Q: The target is leucyl/phenylalanyl-tRNA--protein transferase (aat) from Deinococcus radiodurans: MLAHMPAARTFLQHPDPLTREIAEGYAGGSFLMDNGDGLRWYGVPGRALVPLTEDAGLHVARRMRRELKHFRPSVDLAFDEVIAGCRGHLPGSPERDGEWISDELVEIYQHLHTTGLAHSFEVWQGDELAGGVLGLALGGAFIAESKFHRLTNGSKAALIHLAEHLDRQGFALLDAQIQNPHLATLGVYEVTDKEYRRLLRRALALDVEL

The starting antibody Fv, each chain numbered sequentially, is: VH: QVQLQESGPGLVKPSQTLSLTCSFSGFSLSTEGVGVGWIRQPSGKGLEWLANIWWEDAKSYNPSLKSRLTISKDTSKNQVSLKITSVTAADTAVYFCARDLNHEFHGRPEFDYWGQGTLVTVSS VL: DIQMTQSTSSLSASVGDRVTITCRASQGISNYLSWYQQKPGKAVKLLIYKASVLQSGVPSRFSGSGSGTDYTLTISSLQQEDFATYFCQQYLKWPVTFGQGTKLEIK

A model of the two together, with the target as the first chain:
Amino acid sequence: MLAHMPAARTFLQHPDPLTREIAEGYAGGSFLMDNGDGLRWYGVPGRALVPLTEDAGLHVARRMRRELKHFRPSVDLAFDEVIAGCRGHLPGSPERDGEWISDELVEIYQHLHTTGLAHSFEVWQGDELAGGVLGLALGGAFIAESKFHRLTNGSKAALIHLAEHLDRQGFALLDAQIQNPHLATLGVYEVTDKEYRRLLRRALALDVEL
Amino acid sequence: QVQLQESGPGLVKPSQTLSLTCSFSGFSLSTEGVGVGWIRQPSGKGLEWLANIWWEDAKSYNPSLKSRLTISKDTSKNQVSLKITSVTAADTAVYFCARDLNHEFHGRPEFDYWGQGTLVTVSS
Amino acid sequence: DIQMTQSTSSLSASVGDRVTITCRASQGISNYLSWYQQKPGKAVKLLIYKASVLQSGVPSRFSGSGSGTDYTLTISSLQQEDFATYFCQQYLKWPVTFGQGTKLEIK
Repeated sequence: MLAHMPAARTFLQHPDPLTREIAEGYAGGSFLMDNGDGLRWYGVPGRALVPLTEDAGLHVARRMRRELKHFRPSVDLAFDEVIAGCRGHLPGSPERDGEWISDELVEIYQHLHTTGLAHSFEVWQGDELAGGVLGLALGGAFIAESKFHRLTNGSKAALIHLAEHLDRQGFALLDAQIQNPHLATLGVYEVTDKEYRRLLRRALALDVEL
Repeated sequence: QVQLQESGPGLVKPSQTLSLTCSFSGFSLSTEGVGVGWIRQPSGKGLEWLANIWWEDAKSYNPSLKSRLTISKDTSKNQVSLKITSVTAADTAVYFCARDLNHEFHGRPEFDYWGQGTLVTVSS
Repeated sequence: DIQMTQSTSSLSASVGDRVTITCRASQGISNYLSWYQQKPGKAVKLLIYKASVLQSGVPSRFSGSGSGTDYTLTISSLQQEDFATYFCQQYLKWPVTFGQGTKLEIK
């Protein structure tokens, strides 16, 4: 049995002030973006959540289920490449308009990766990085900040594999922040900010690892 | 350069099925993250979103109209089609198709390129 | 659903005028707002997204501002080609919703 402190408390009490500040913001239900006027904390009245399983509402078409077998998942193998992909800076990645991941935010994510709060989830075809998700793991909550693809269906595969991985690891929450029409086709749903904070508090009490 | 063009019947009788086609160029619906949506505008009223279809054939429909709508695509022809069953005068509108790239968690606008619209009148 | 209201349906102005068009959301939308330009028989054009970011190819005389529930589109010096109908749209909460439009006419 490993000696442990619940993962959320580890970051909320972390000796590094930046890690503690960021963890407090996310634990309070906010998220960080830079929309061209500096880093700011955002909140939304309806928070988008990804169901972790098909029983909970995650929709995975039969064709997509077959395609998932061609994508091999991993955790934290290509963190800098996943950030670059999310910014549209990898060869073969689509251009990205209105990018909110500023140079300053990249430095923050890189720092949070060294302290264990920020992570990358990758999917591969052979040796090719096909797509990935950048996010934070805080207790039993995973806050998925951005995703990208280099190969067709790579970002969708990364999100589905991530949901299944989180379920296996005992996570309670996969947070996508803001709903859109495509996420809705996967079964992504909204909860009120009040309900989100309640769910988040419960997830933060869990002692799980990515 | 991205272009979209709607085509439709112009006039449809009540209770019939309205069929619309969106033809587009300058992008492909085989590319991950790409979708096409339909939006309509009744005379003197605001725009109303109807349906989207995405590159992997996933679909979403306006819940108030879902039972009457069918969206489909032909990727090789760069076409998207919309059918509306059991039409009434309330379905008289200008119908637009538009490209939708908003498939990320946040940060992208909805409907960056639109067609010029096609008027459909439902009249006995 | 989030209701979007453009309280002015029609606005008269002359070439060279500074024009402001307003849009109000029924609840905060955190700057997830777009502005569109619609001319009869022409494709609808996206002008501004995220409340204030100009779409590529849009003239700099267009600007957007606002926060929370209240947003504005400004045309700093109106040109002949700017007479059109302007719509706002929120995309913070599914489903996306649009304002009724403001028609900008020649005085």

A: All structures and binding effects here are predictions, as none of these antibodies has been made or assayed.

Q: What does heavy E104D + light L92M do?

A: Heavy E104 forms a salt bridge with target R96, and light L92 rests against target V44, P45 and I178. The pair is expected to reduce affinity sharply. Heavy D104 lies by the like-charged target D97, light M92 has no lasting contact, and the antibody shifts. Lost packing and charge pairing may both matter, but neither substitution is isolated.

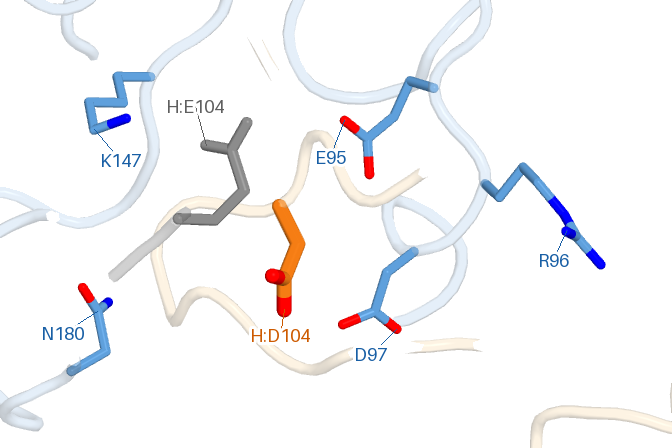
Heavy E104D, with the old side chain in gray, the new one in orange and target residues, including E95, R96 and D97, in blue. Each close-up shows one of several predicted models, with close polar atoms joined by dashes; some don't hold up in repeat predictions, and the text doesn't count them.

Q: And heavy W54Y + heavy E104D?

A: Heavy W54 lies against target P181 and H182, while heavy E104 pairs with target R96. This mutant is expected to enhance affinity and becomes the parent sequence. Heavy Y54 keeps both contacts, reaches target T185 and hydrogen-bonds to the backbone of target H182. Heavy D104 retains the salt bridge and bonds to target S146 and the K147 backbone. The added polar contacts probably help, though the credit cannot be divided.

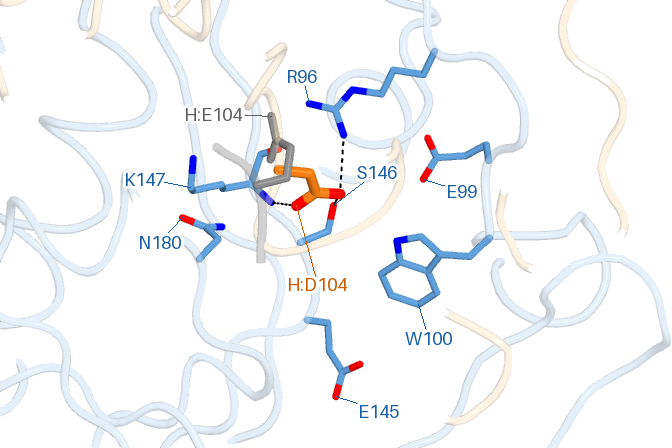
Heavy E104D among target R96, W100, S146, K147 and N180.

Q: What about heavy N52S?

A: Heavy N52 only grazes target P181, yet serine is expected to reduce affinity. It finds no stable partner, and the antibody moves, rearranging the bonds of heavy E32. A smaller side chain may give this part of the interface too little support.

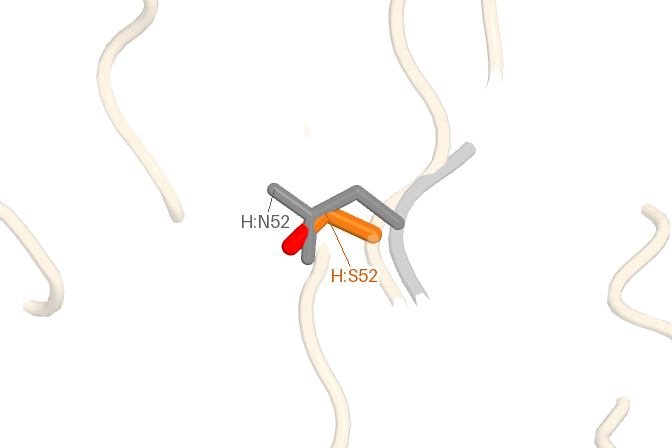
Heavy N52S, with the old binder overlaid on the new pose and no target residue near enough to draw.

Q: How does heavy Y54W + heavy E56M fare?

A: Heavy Y54 touches target P181, H182 and T185; heavy E56 makes a salt bridge to target K156 and a hydrogen bond to target H182. A large reduction in affinity is expected, and the antibody can no longer be placed reliably. Since the starting design accommodates that tryptophan, losing the glutamate's charge is the likelier cause, although the two change together.

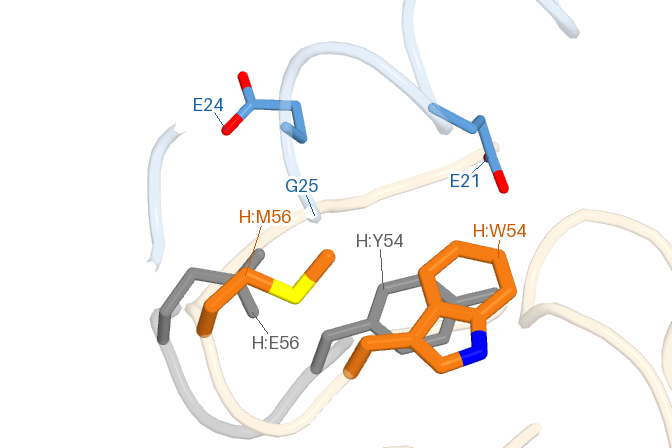
Heavy Y54W + heavy E56M near target E21, E24 and G25, with the old binder overlaid on the new pose.

Q: What happens with light K50Q?

A: Light K50 hydrogen-bonds to target N35. Affinity is expected to stay about the same, so the parent sequence keeps lysine. Glutamine also bonds to target N35 and rests against it, suggesting that a polar group suffices here without a positive charge.

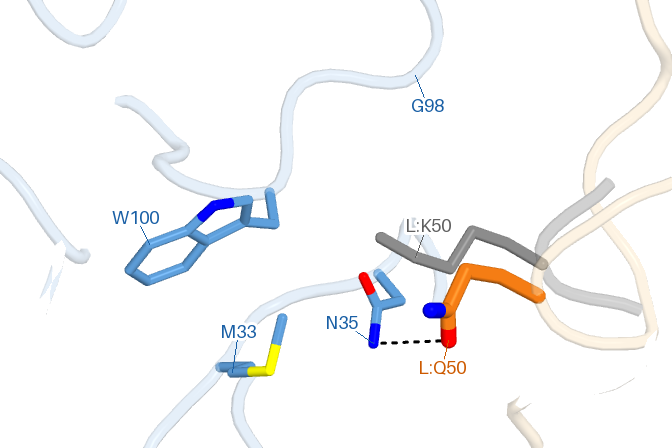
Light K50Q with target M33, N35, G98 and W100.

Q: And heavy N52Y?

A: The asparagine makes only glancing contact with target P181. Tyrosine is expected to enhance affinity and is carried forward. It settles against that proline, a favorable partner for aromatic rings. Taken with the serine mutant, this suggests that the position benefits from enough bulk to reach the target.

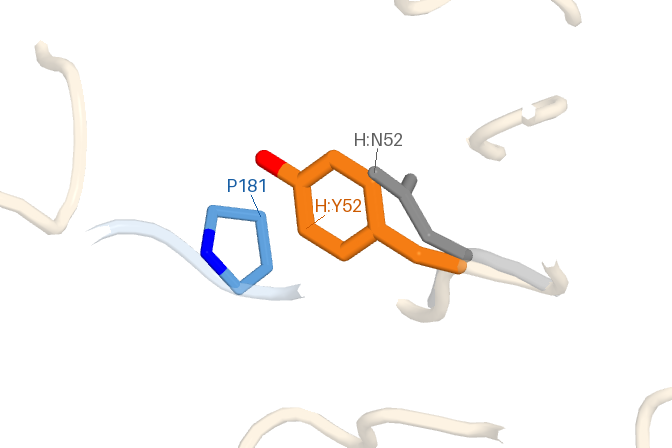
Heavy N52Y beside target P181.

Q: What comes of heavy N102Q + light V53K?

A: Heavy N102 hydrogen-bonds to target N180 and touches target H182, whereas light V53 has no consistent contact. Together the substitutions are expected to enhance affinity, and both join the parent sequence. Heavy Q102 keeps those interactions and adds packing against target N180. Light K53 brushes target N35, G36 and E99, and heavy R108 gains a salt bridge to target D97. Glutamine's longer reach or the added positive charge near acidic residues could be responsible.

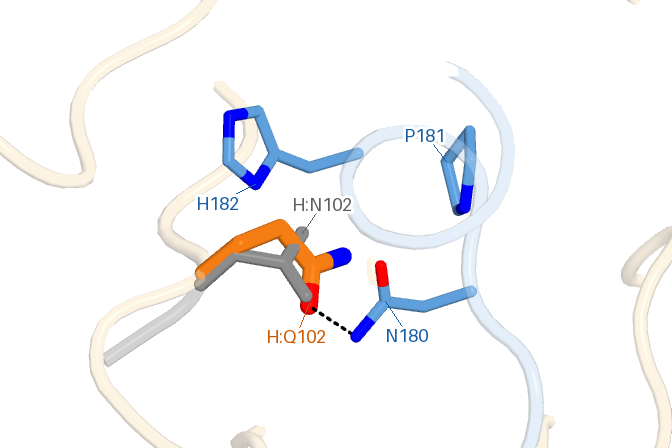
Heavy N102Q with target N180, P181 and H182.

Q: What does heavy A58Q do?

A: Heavy A58 sits against target T185. Glutamine is expected to leave affinity essentially unchanged and is not kept. It touches the same threonine, so extra length alone appears to offer little.

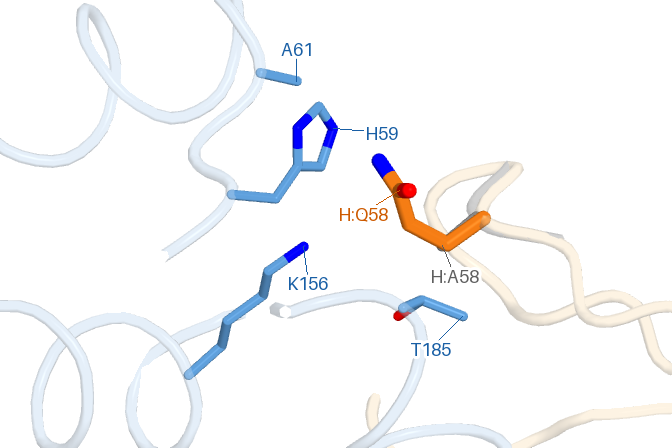
Heavy A58Q with target H59, A61, K156 and T185.

Q: How about light N31K?

A: Light N31 scarcely reaches target D37. The substitution is expected to reduce affinity. Lysine forms a salt bridge with that aspartate but also comes close to target R40. Repulsion from the arginine may outweigh the new pairing, since a charge has to suit its whole neighborhood.

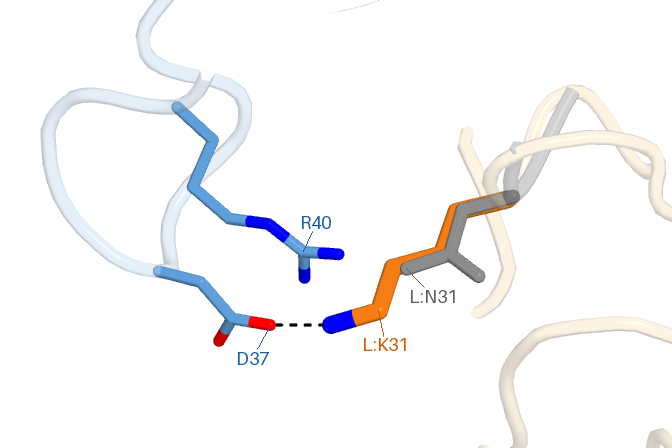
Light N31K with target D37 and R40.

Q: And heavy E32M?

A: Heavy E32 lies against target H149, N153 and S155 and hydrogen-bonds to the target backbone from N153 through K156. Methionine is expected to reduce affinity greatly, leaving no dependable binding arrangement. The carboxylate probably caps exposed backbone amides at the start of a target helix, which a nonpolar side chain cannot do.

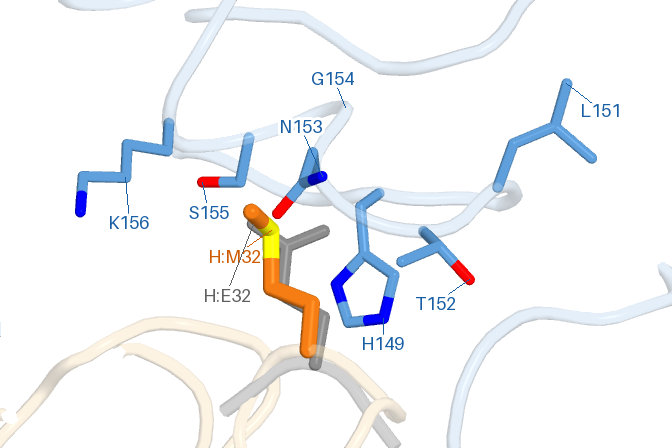
Heavy E32M with target H149 and L151 through K156.

Q: What is the prediction for heavy E110M?

A: Heavy E110 simply leans on target P181. A steep reduction in affinity is expected, and the antibody's placement becomes uncertain. That modest contact does not explain so large an effect; the glutamate might help shape the heavy CDR3 loop.

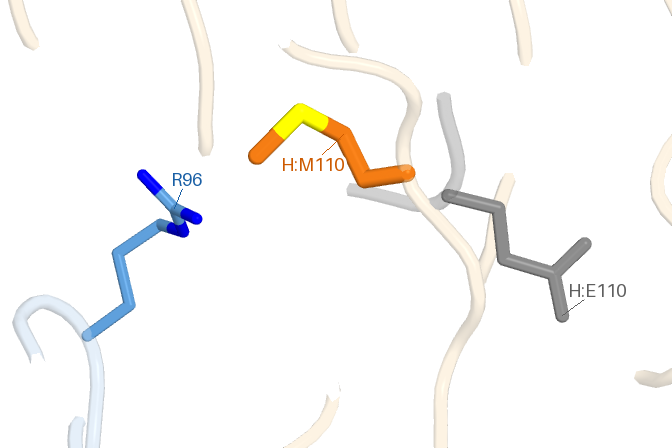
Heavy E110M near target R96, with the old binder overlaid on the new pose.

Q: What about heavy A58E?

A: The alanine touches target T185. Glutamate is expected to enhance affinity and enters the parent sequence. It preserves that contact while adding a hydrogen bond to target H59 and a salt bridge to target K156. Because the similarly sized glutamine makes little difference, the negative charge is the likely source of the gain.

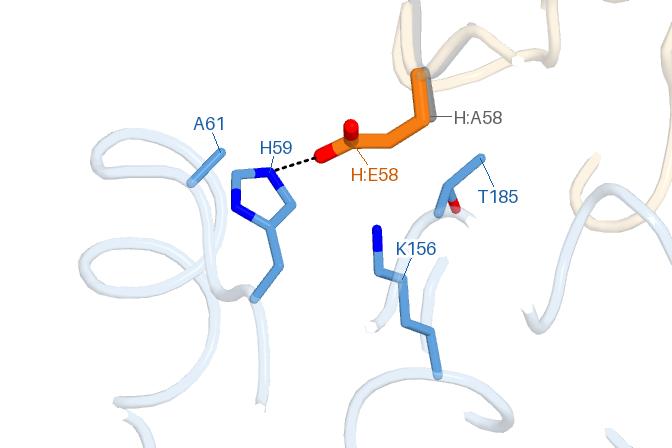
Heavy A58E with target H59, A61, K156 and T185.

Q: How does light Q27Y + light W94E compare?

A: Light Q27 skims target P45, and light W94 covers target Q179, N180, P181 and A184. This mutant is expected to reduce affinity. Light Y27 sits more fully on target P45, but light E94 loses target A184, and heavy H106 loses packing against target F31 and Q177. Giving up the broad indole may cost more than the tyrosine adds, though their effects are not separated.

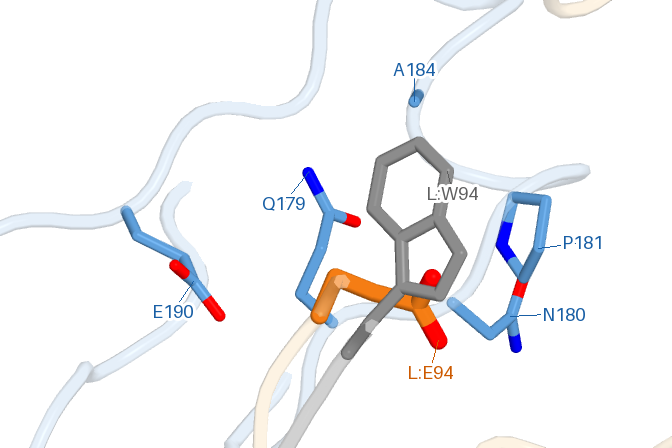
Light W94E with target Q179, N180, P181, A184 and E190.

Q: And heavy H106Y?

A: Heavy H106 nestles among target F31, M33, W100, Q177 and I178, hydrogen-bonding to the glutamine. Tyrosine is expected to reduce affinity severely, and no trustworthy complex emerges. The site may be too tight for the larger ring, or may depend on histidine's hydrogen-bond geometry.

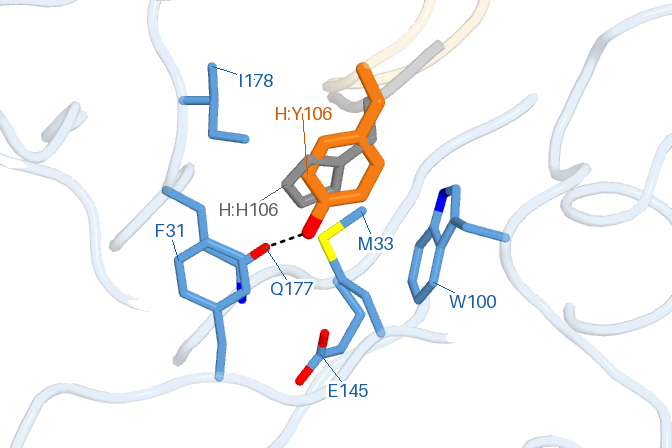
Heavy H106Y among target F31, M33, W100, Q177 and I178.

Q: Which design ranks best overall?

A: The one with heavy N52Y + heavy W54Y + heavy A58E + heavy N102Q + heavy E104D + light V53K. This combination is expected to enhance affinity greatly over the start, and its interface is predicted with confidence.

Its sequence is: VH: QVQLQESGPGLVKPSQTLSLTCSFSGFSLSTEGVGVGWIRQPSGKGLEWLAYIYWEDEKSYNPSLKSRLTISKDTSKNQVSLKITSVTAADTAVYFCARDLQHDFHGRPEFDYWGQGTLVTVSS VL: DIQMTQSTSSLSASVGDRVTITCRASQGISNYLSWYQQKPGKAVKLLIYKASKLQSGVPSRFSGSGSGTDYTLTISSLQQEDFATYFCQQYLKWPVTFGQGTKLEIK

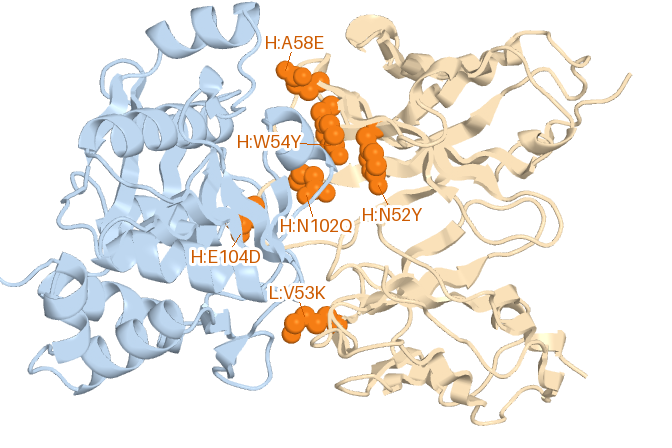
The whole final complex, with the target in pale blue, the binder in pale orange and side chains that differ from the start as orange spheres.

Q: What does this target want from a binder?

A: The predictions favor acidic side chains around the target helix bearing K156: heavy E32 for its backbone, and heavy E56 and E58 for the lysine itself. They favor aromatic rings around target P181, supplied by heavy Y52, heavy Y54 and light W94. In the best model, heavy F105 fills a largely nonpolar site by target L159, A176 and L183, and heavy H106 fits beside target W100. Heavy Q102 bonds to target N180, while heavy D104 and R108 pair with target R96 and D97, respectively.

The predictions disfavor methionine in place of heavy E32 or E110, serine at heavy 52, tyrosine at heavy 106, and lysine at light 31 near target R40. On the weaker evidence of paired substitutions, they also favor keeping the charge of heavy E56 and the hydrophobic shapes of light L92 and W94.